Designing a nanobody against a DUF995 protein

The surface this nanobody covers is a patch of strands and adjoining loops on a DUF995 domain-containing protein from Paracoccaceae. All structures and binding effects described here are predicted by computation, and none has been measured.

Target sequence: MRISFLAFLLTAATLAAAEETPVSTETFRAYAEGWTLYFEEDGEPFGAEAFRRDGTVTWKPEGGPCIDGVWGGDETGRICFLYPEAMACWRITRDGDGKIARMEDGSLEIRIVGRDRRPLVCGDEPAI

Starting binder: QVQLQESGGGSVQPGGSLTLSCAASGYSISNFLAGWFRQAPGKENEGVAAINDDGNGTTYADSVKGRFTISRDNAKDTVYLRMNSLKPEDTAIYYCASVAVTVTAADDGDYWGQGTQVTVSS

This is the structural model for those sequences.
Amino acid sequence: MRISFLAFLLTAATLAAAEETPVSTETFRAYAEGWTLYFEEDGEPFGAEAFRRDGTVTWKPEGGPCIDGVWGGDETGRICFLYPEAMACWRITRDGDGKIARMEDGSLEIRIVGRDRRPLVCGDEPAI
Amino acid sequence: QVQLQESGGGSVQPGGSLTLSCAASGYSISNFLAGWFRQAPGKENEGVAAINDDGNGTTYADSVKGRFTISRDNAKDTVYLRMNSLKPEDTAIYYCASVAVTVTAADDGDYWGQGTQVTVSS
């Protein structure tokens, strides 16, 4: 019984740590440019981000408005986004058949769960 | 140690033009994002313009779109903001920033220059 509990805990920890490989800036750029990427946090929709070939992006948080920005990365694989009210940097890893994005301060982990060629649908407020 | 120094501010009449410069030292911005922010008296900082690492991707606040142009010269570690058709509401201290400012430390002054004053009045 004790061996089974330890094996369970070790398997879960080793599985999470052992299968991830870093994704370079160049690899991520090739993956993302011209696509809309869809994100989940803990299996729940988190948002979508449209990546354009000129390095501009549009972020639509789940249930929220679209926000325009720019993105880029450095030679170490640090992937950063600049929006009017926020800056955020991430590291991307490949996890088997998916990709995980982790904010550098450790506060957030989200999963890239898919992509397509559809533009984001941004709701406009008619009162302005 | 990162140092960003803005220059090119001044006083101009409505409809005038200015070009701001942001020179980086102790830190290369050639592979990082850059942006301009401004703070009017009694207001919070607002994003004005941003540019991606290769200079081809730019975004602008709606209030400046069509009037301001952000650009960069990575060989000189310098970012520019060309401001045309200036209005009194553009009066602010303008700051340049790099992407090295994290979301959790967004108000950390270590990633901002001292700013340059732009005043638009008749």
């Amino acid at each position: 019984m004790r061996i089974s509990f330890l094996a369970f805990l070790l398997t879960a920890a080793t599985l999470a740590a052992a299968e991830e490989t870093p994704v370079s800036t160049e690899t991520f750029r090739a993956y993302a440019e011209g696509w809309t990427l869809y994100f989940e946090e803990d299996g729940e929709p988190f948002g979508a981000e449209a990546f354009r070939r000129d390095g501009t992006v549009t972020w639509k948080p789940e249930g929220g408005p679209c926000i325009d920005g720019v993105w880029g990365g450095d030679e170490t694989g640090r992937i950063c986004f600049l929006y009017p009210e926020a800056m955020a940097c991430w590291r991307i890893t490949r996890d088997g058949d998916g990709k995980i994005a982790r904010m550098e301060d450790g506060s957030l982990e989200i999963r890239i769960v898919g992509r397509d060629r559809r533009p984001l649908v941004c709701g406009d407020e008619p009162a302005i | 140690q990162v140092q960003l120094q803005e220059s090119g501010g001044g006083s101009v009449q409505p409809g005038g033009s200015l070009t701001l410069s942001c020179a980086a030292s102790g830190y290369s911005i050639s592979n990082f994002l850059a942006g301009w922010f401004r703070q009017a008296p009694g207001k919070e900082n607002e994003g004005v313009a941003a540019i991606n690492d290769d200079g081809n991707g730019t975004t602008y606040a709606d209030s400046v779109k069509g009037r301001f142009t952000i650009s960069r010269d990575n060989a000189k570690d310098t970012v520019y903001l060309r401001m045309n058709s200036l209005k009194p509401e553009d009066t602010a201290i303008y700051y340049c920033a790099s992407v090295a400012v994290t979301v959790t430390a967004a108000d950390d002054g270590d990633y901002w220059g001292q700013g340059t004053q732009v005043t638009v009045s008749s």

Numbering runs sequentially along each chain rather than by an antibody scheme. Each mutant is made from, and compared with, the baseline: the best design so far.

Problem: Binder Thr102, in CDR3, has no steady target contact. What consequence does serine in its place have for binding?

Solution: Essentially none is predicted, so the baseline stays. Serine only brushes target Asp74, Thr76 and Arg78, and the lost methyl group seems dispensable.

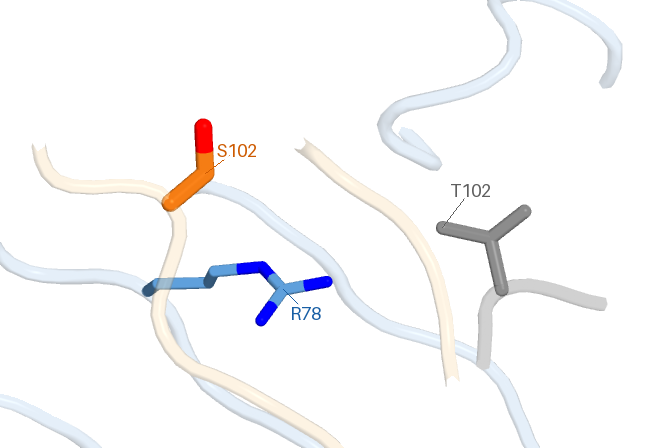
Serine in place of Thr102 near target Arg78, with the old side chain gray, the new one orange and target residues blue. Here and below, any dashes link polar atoms that lie close in one sampled model; the text goes by what most predictions agree on, which may be fewer bonds.

Problem: Binder Asp53, in CDR2, grazes target Gly73. Would you expect glutamate in its place to help engagement?

Solution: No, modelled engagement seems unaffected, and aspartate stays. Glutamate keeps the charge and reaches target Trp71, Gly72 and Gly73, but only lightly.

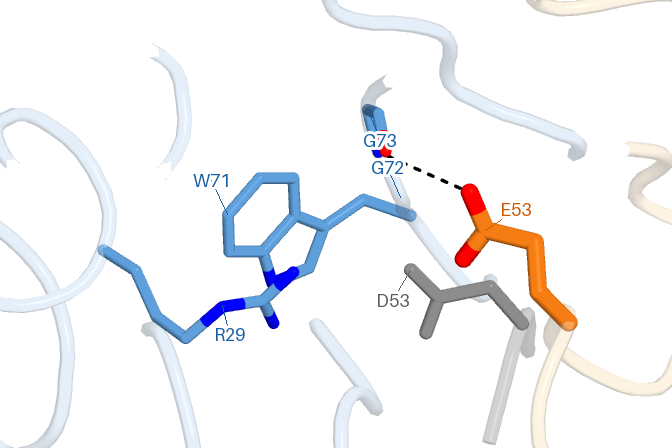
Glutamate in place of Asp53, with target Arg29, Trp71, Gly72 and Gly73.

Problem: What is the binding outcome of isoleucine in place of that same Asp53?

Solution: A predicted reduction, so it is dropped. Isoleucine skims target Gly72, and added packing elsewhere does not compensate. Since glutamate is tolerated, this position may prefer an acidic or polar side chain.

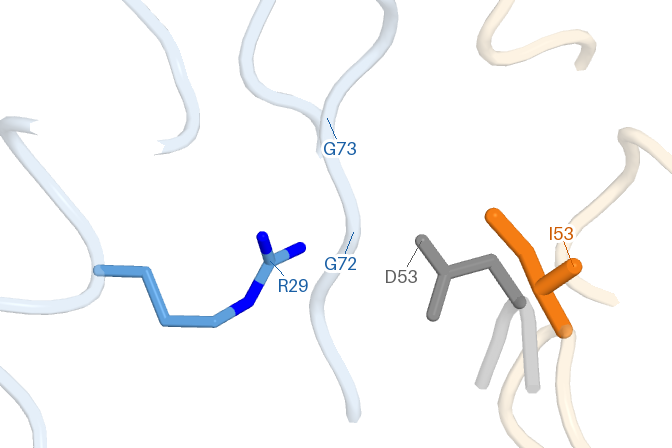
Isoleucine in place of Asp53, with target Arg29, Gly72 and Gly73.

Problem: Binder Gly57, in CDR2, forms a backbone-to-backbone hydrogen bond with target Asp54. Is binding worse with methionine in its place?

Solution: Yes, it is predicted to be far worse, with no reliable docked arrangement. Glycine stays, probably because this close backbone approach needs its flexibility or its small size.

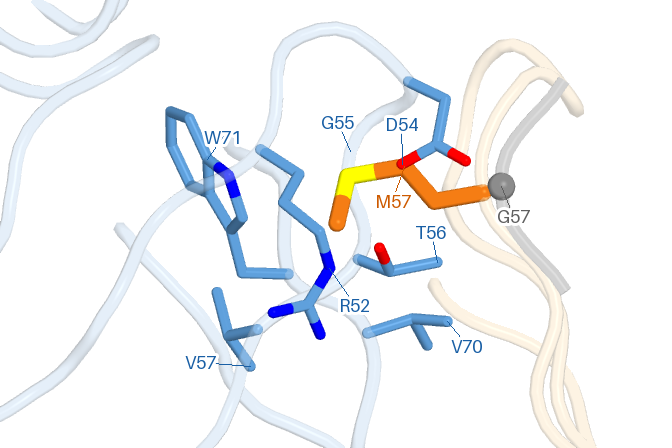
Methionine in place of Gly57, with target residues including Asp54, Gly55 and Thr56.

Problem: Binder Leu33, in CDR1, rests against target Val70, Trp71, Cys80, Phe81 and Leu82. What does glycine in its place do to binding?

Solution: Computed binding becomes much weaker, and the complex cannot be modelled with confidence. Removing the side chain presumably leaves this hydrophobic patch unfilled. Leucine stays.

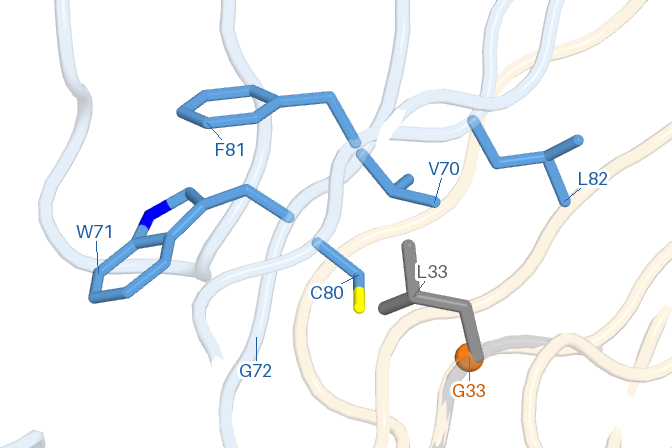
Glycine in place of Leu33, with target Val70, Trp71, Gly72, Cys80, Phe81 and Leu82.

Problem: In the binder, CDR1 Asn31 has no steady contact, while in CDR2 Ile51 grazes target Val70 and Thr58 grazes target Thr56 and Val70. Would aspartate in place of Asn31, threonine in place of Ile51 and aspartate in place of Thr58 help engagement?

Solution: No, together they should hinder it greatly, and all are dropped. The model finds no dependable placement. Added negative charge or lost support beneath CDR2 could be responsible, but the changes cannot be separated.

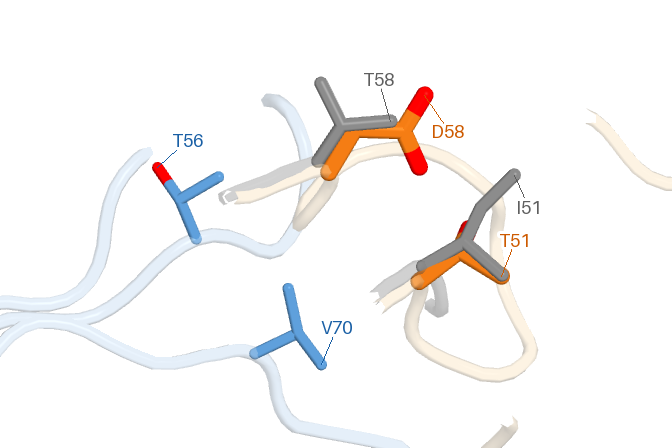
Aspartate in place of Thr58 and threonine in place of Ile51, with target Thr56 and Val70.

Problem: Binder Ser98, at the base of CDR3, makes no lasting target contact. What is the binding outcome of threonine in its place?

Solution: A large predicted reduction, so serine stays. Threonine makes no steady contact either. Binder Val99 loses its packing against target Cys80, while binder Phe37 and Ala50 gain target Pro84 and Val70, respectively. The branched side chain may shift the loop, though the contacts hardly explain so large a loss.

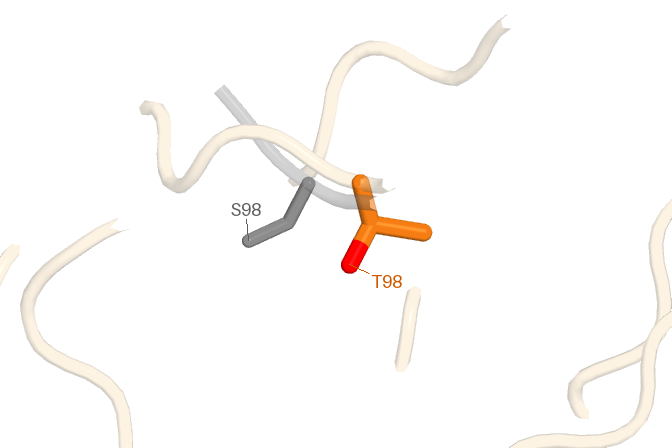
Threonine in place of Ser98, with no target residue close enough to draw.

Problem: Is binding worse with tryptophan in place of binder Thr102, which lacks a steady partner?

Solution: No, it is predicted to be better, and this mutant becomes the baseline. The large ring settles against target Met87, likely burying hydrophobic surface that threonine cannot reach.

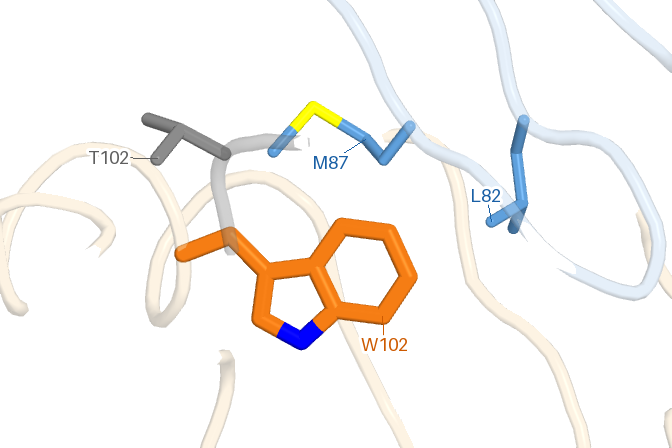
Tryptophan in place of Thr102, with target Leu82 and Met87.

Problem: Binder Leu33 still sits on the patch around target Val70, Cys80 and Leu82. What consequence does tyrosine in its place have?

Solution: Predicted binding becomes far weaker, with no trustworthy complex, so leucine stays. Tyrosine may be too bulky or too polar here. Taken with the glycine mutant, this suggests a snug fit for a medium-sized aliphatic side chain.

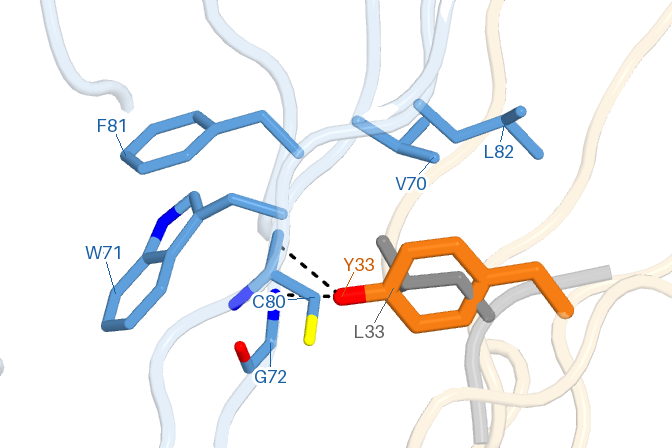
Tyrosine in place of Leu33, with target Val70, Trp71, Gly72, Cys80, Phe81 and Leu82.

Problem: Binder Ala34 (CDR1) grazes target Leu82, binder Thr59 (CDR2) lies against target Asp68 and Gly69, and binder Val103 (CDR3) leans on target Arg78. Would leucine in place of Ala34, serine in place of Thr59 and glutamate in place of Val103 help?

Solution: No, they are expected to hinder engagement severely, and none is kept. The binder's position becomes uncertain. Crowding at 34, lost packing at 59 or charge repulsion near the target's acidic residues might each contribute.

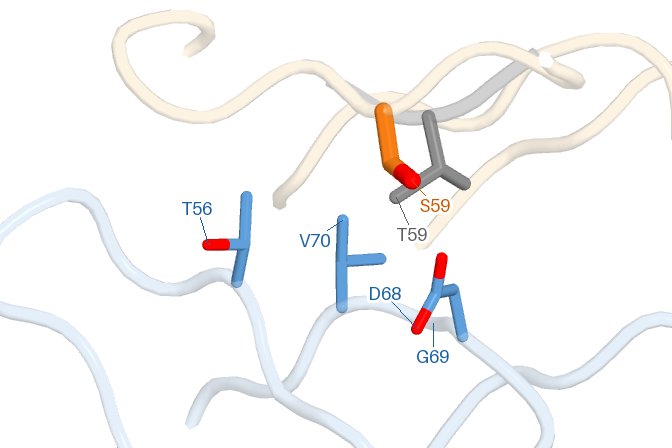
Serine in place of Thr59, with target Thr56, Asp68, Gly69 and Val70.

Problem: In the binder's CDR3, Trp102 contacts target Met87, while Gly109 and Asp110 have no steady partners. What is the outcome of serine in place of Trp102, isoleucine in place of Gly109 and serine in place of Asp110?

Solution: A predicted improvement, and all three enter the baseline. Ser102 brushes target Asp74, Glu75 and Arg78, Ile109 packs against target Cys89, and Ser110 grazes target Met87. Binder Val101 now meets target Gly72, Gly73 and Cys80. The loop appears to seat more broadly, though no single change can take the credit.

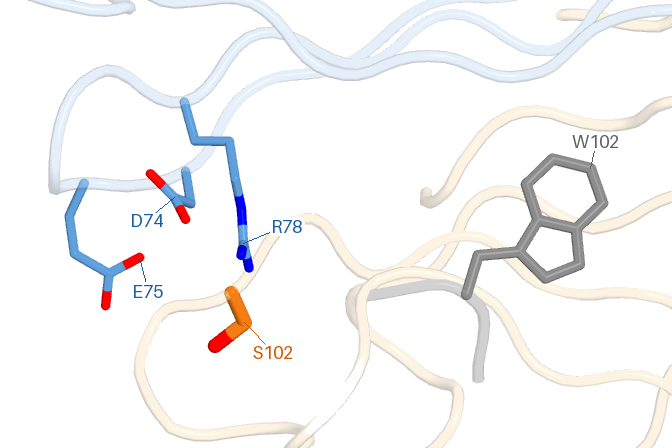
Serine in place of Trp102, with target Asp74, Glu75 and Arg78.

Problem: Binder Val103 now lies against target Glu75 and Thr76. Is binding worse with serine in its place?

Solution: No, modelled binding is better, giving a new baseline. Serine hydrogen-bonds to target Asp74 and Thr76, bonds to Asp74 through its backbone too, and packs against Arg78. Binder Ala100 gains a backbone hydrogen bond to target Arg78, binder Ser110 closes on target Met87, and binder Val101 trades target Cys80 for Asp74. A small hydroxyl side chain seems to suit this polar edge better than valine.

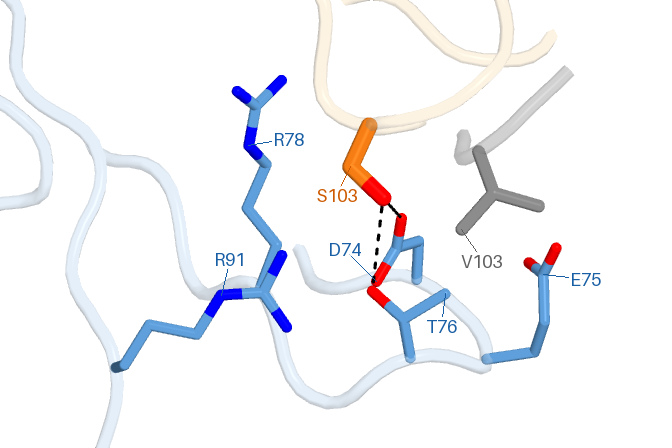
Serine in place of Val103, with target Asp74, Glu75, Thr76, Arg78 and Arg91.

Problem: Binder Ala100, in CDR3, hydrogen-bonds to target Arg78 through its backbone. What consequence does proline in its place have?

Solution: Predicted binding is about the same, and alanine stays. Proline keeps the bond, presumably through its carbonyl. The backbones of binder Val101 and Ser102 also bond to Arg78, without evident benefit.

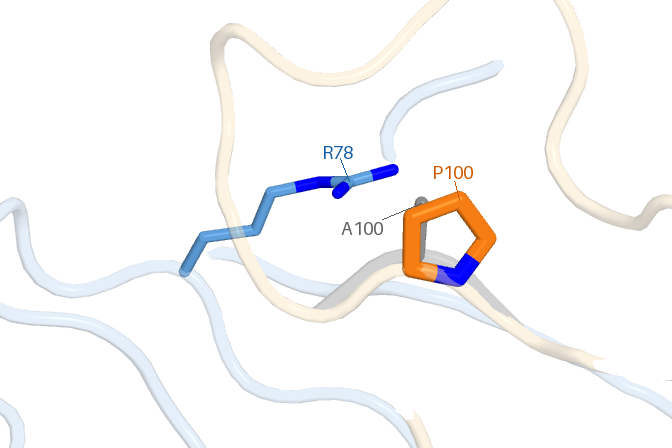
Proline in place of Ala100, with target Arg78.

Problem: Binder Ser102 lightly touches target Asp74 and Arg78. Would you expect aspartate in its place to help?

Solution: No, computed engagement seems unaffected, and serine stays. The new negative charge sits near target Asp74, binder Val101 regains target Cys80, and binder Ser110 loses its packing with target Met87. Nearby Arg78 may soften the repulsion.

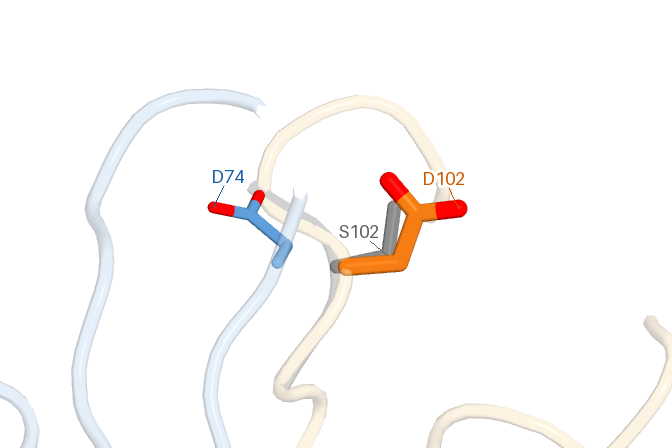
Aspartate in place of Ser102, with target Asp74.

Problem: Binder Ala50 (CDR2) packs against target Val70 and Leu82, binder Gly57 bonds to target Asp54, and binder Ser103 bonds to target Asp74 and Thr76. What is the outcome of threonine in place of Ala50, lysine in place of Gly57 and threonine in place of Ser103?

Solution: A large predicted reduction, with no convincing complex, so the baseline stands. Losing Gly57 is a plausible cause, given the methionine mutant, but either threonine could also contribute.

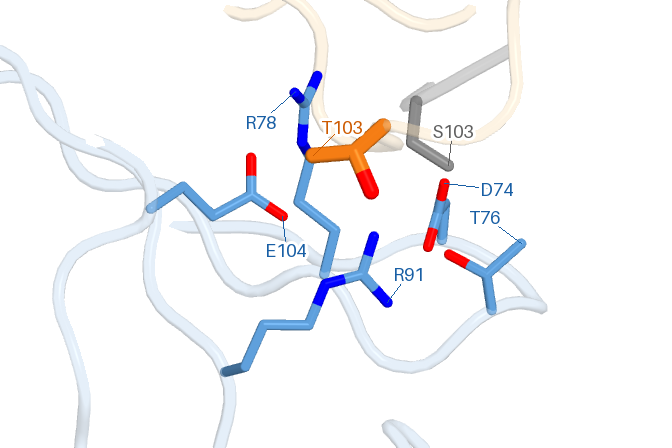
Threonine in place of Ser103, with target Asp74, Thr76, Arg78, Arg91 and Glu104.

The best design carries serine in place of Thr102, Val103 and Asp110, and isoleucine in place of Gly109. It is predicted to bind far better than the starting binder, with a confidently modelled interface.

Final binder: QVQLQESGGGSVQPGGSLTLSCAASGYSISNFLAGWFRQAPGKENEGVAAINDDGNGTTYADSVKGRFTISRDNAKDTVYLRMNSLKPEDTAIYYCASVAVSSTAADDISYWGQGTQVTVSS

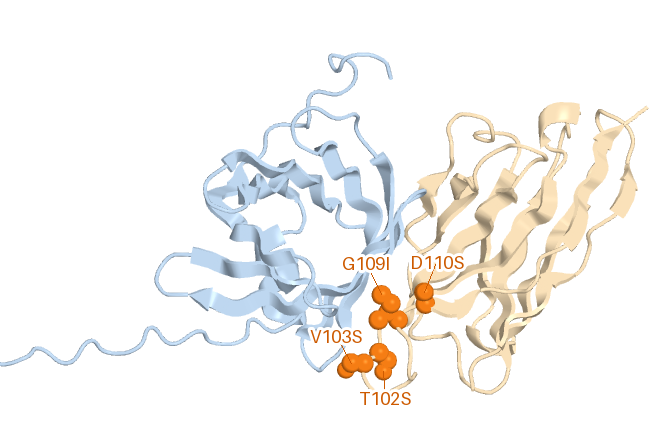
The final complex, with the target pale blue, the binder pale orange and the changed side chains as orange spheres.

The predictions favor covering the target's hydrophobic patch, from Val70 through Cys80 and Leu82 to Met87, with binder Leu33, Phe37, Ala50, Val99 and Trp112. They keep backbone hydrogen bonds from binder Gly57 to target Asp54 and from binder Gly47 to target Pro84. At the polar edge formed by target Asp74, Thr76 and Arg78, they favor a small hydrogen-bonding side chain at binder position 103, supported by the backbone of Ala100. Binder position 102 tolerates varied chemistry, while Ile109 and Ser110 are supported only as part of a combined change.

In the binder, the predictions argue against glycine or tyrosine at 33, a long side chain at 57, isoleucine for the acidic residue at 53, and even one extra methyl group at 98.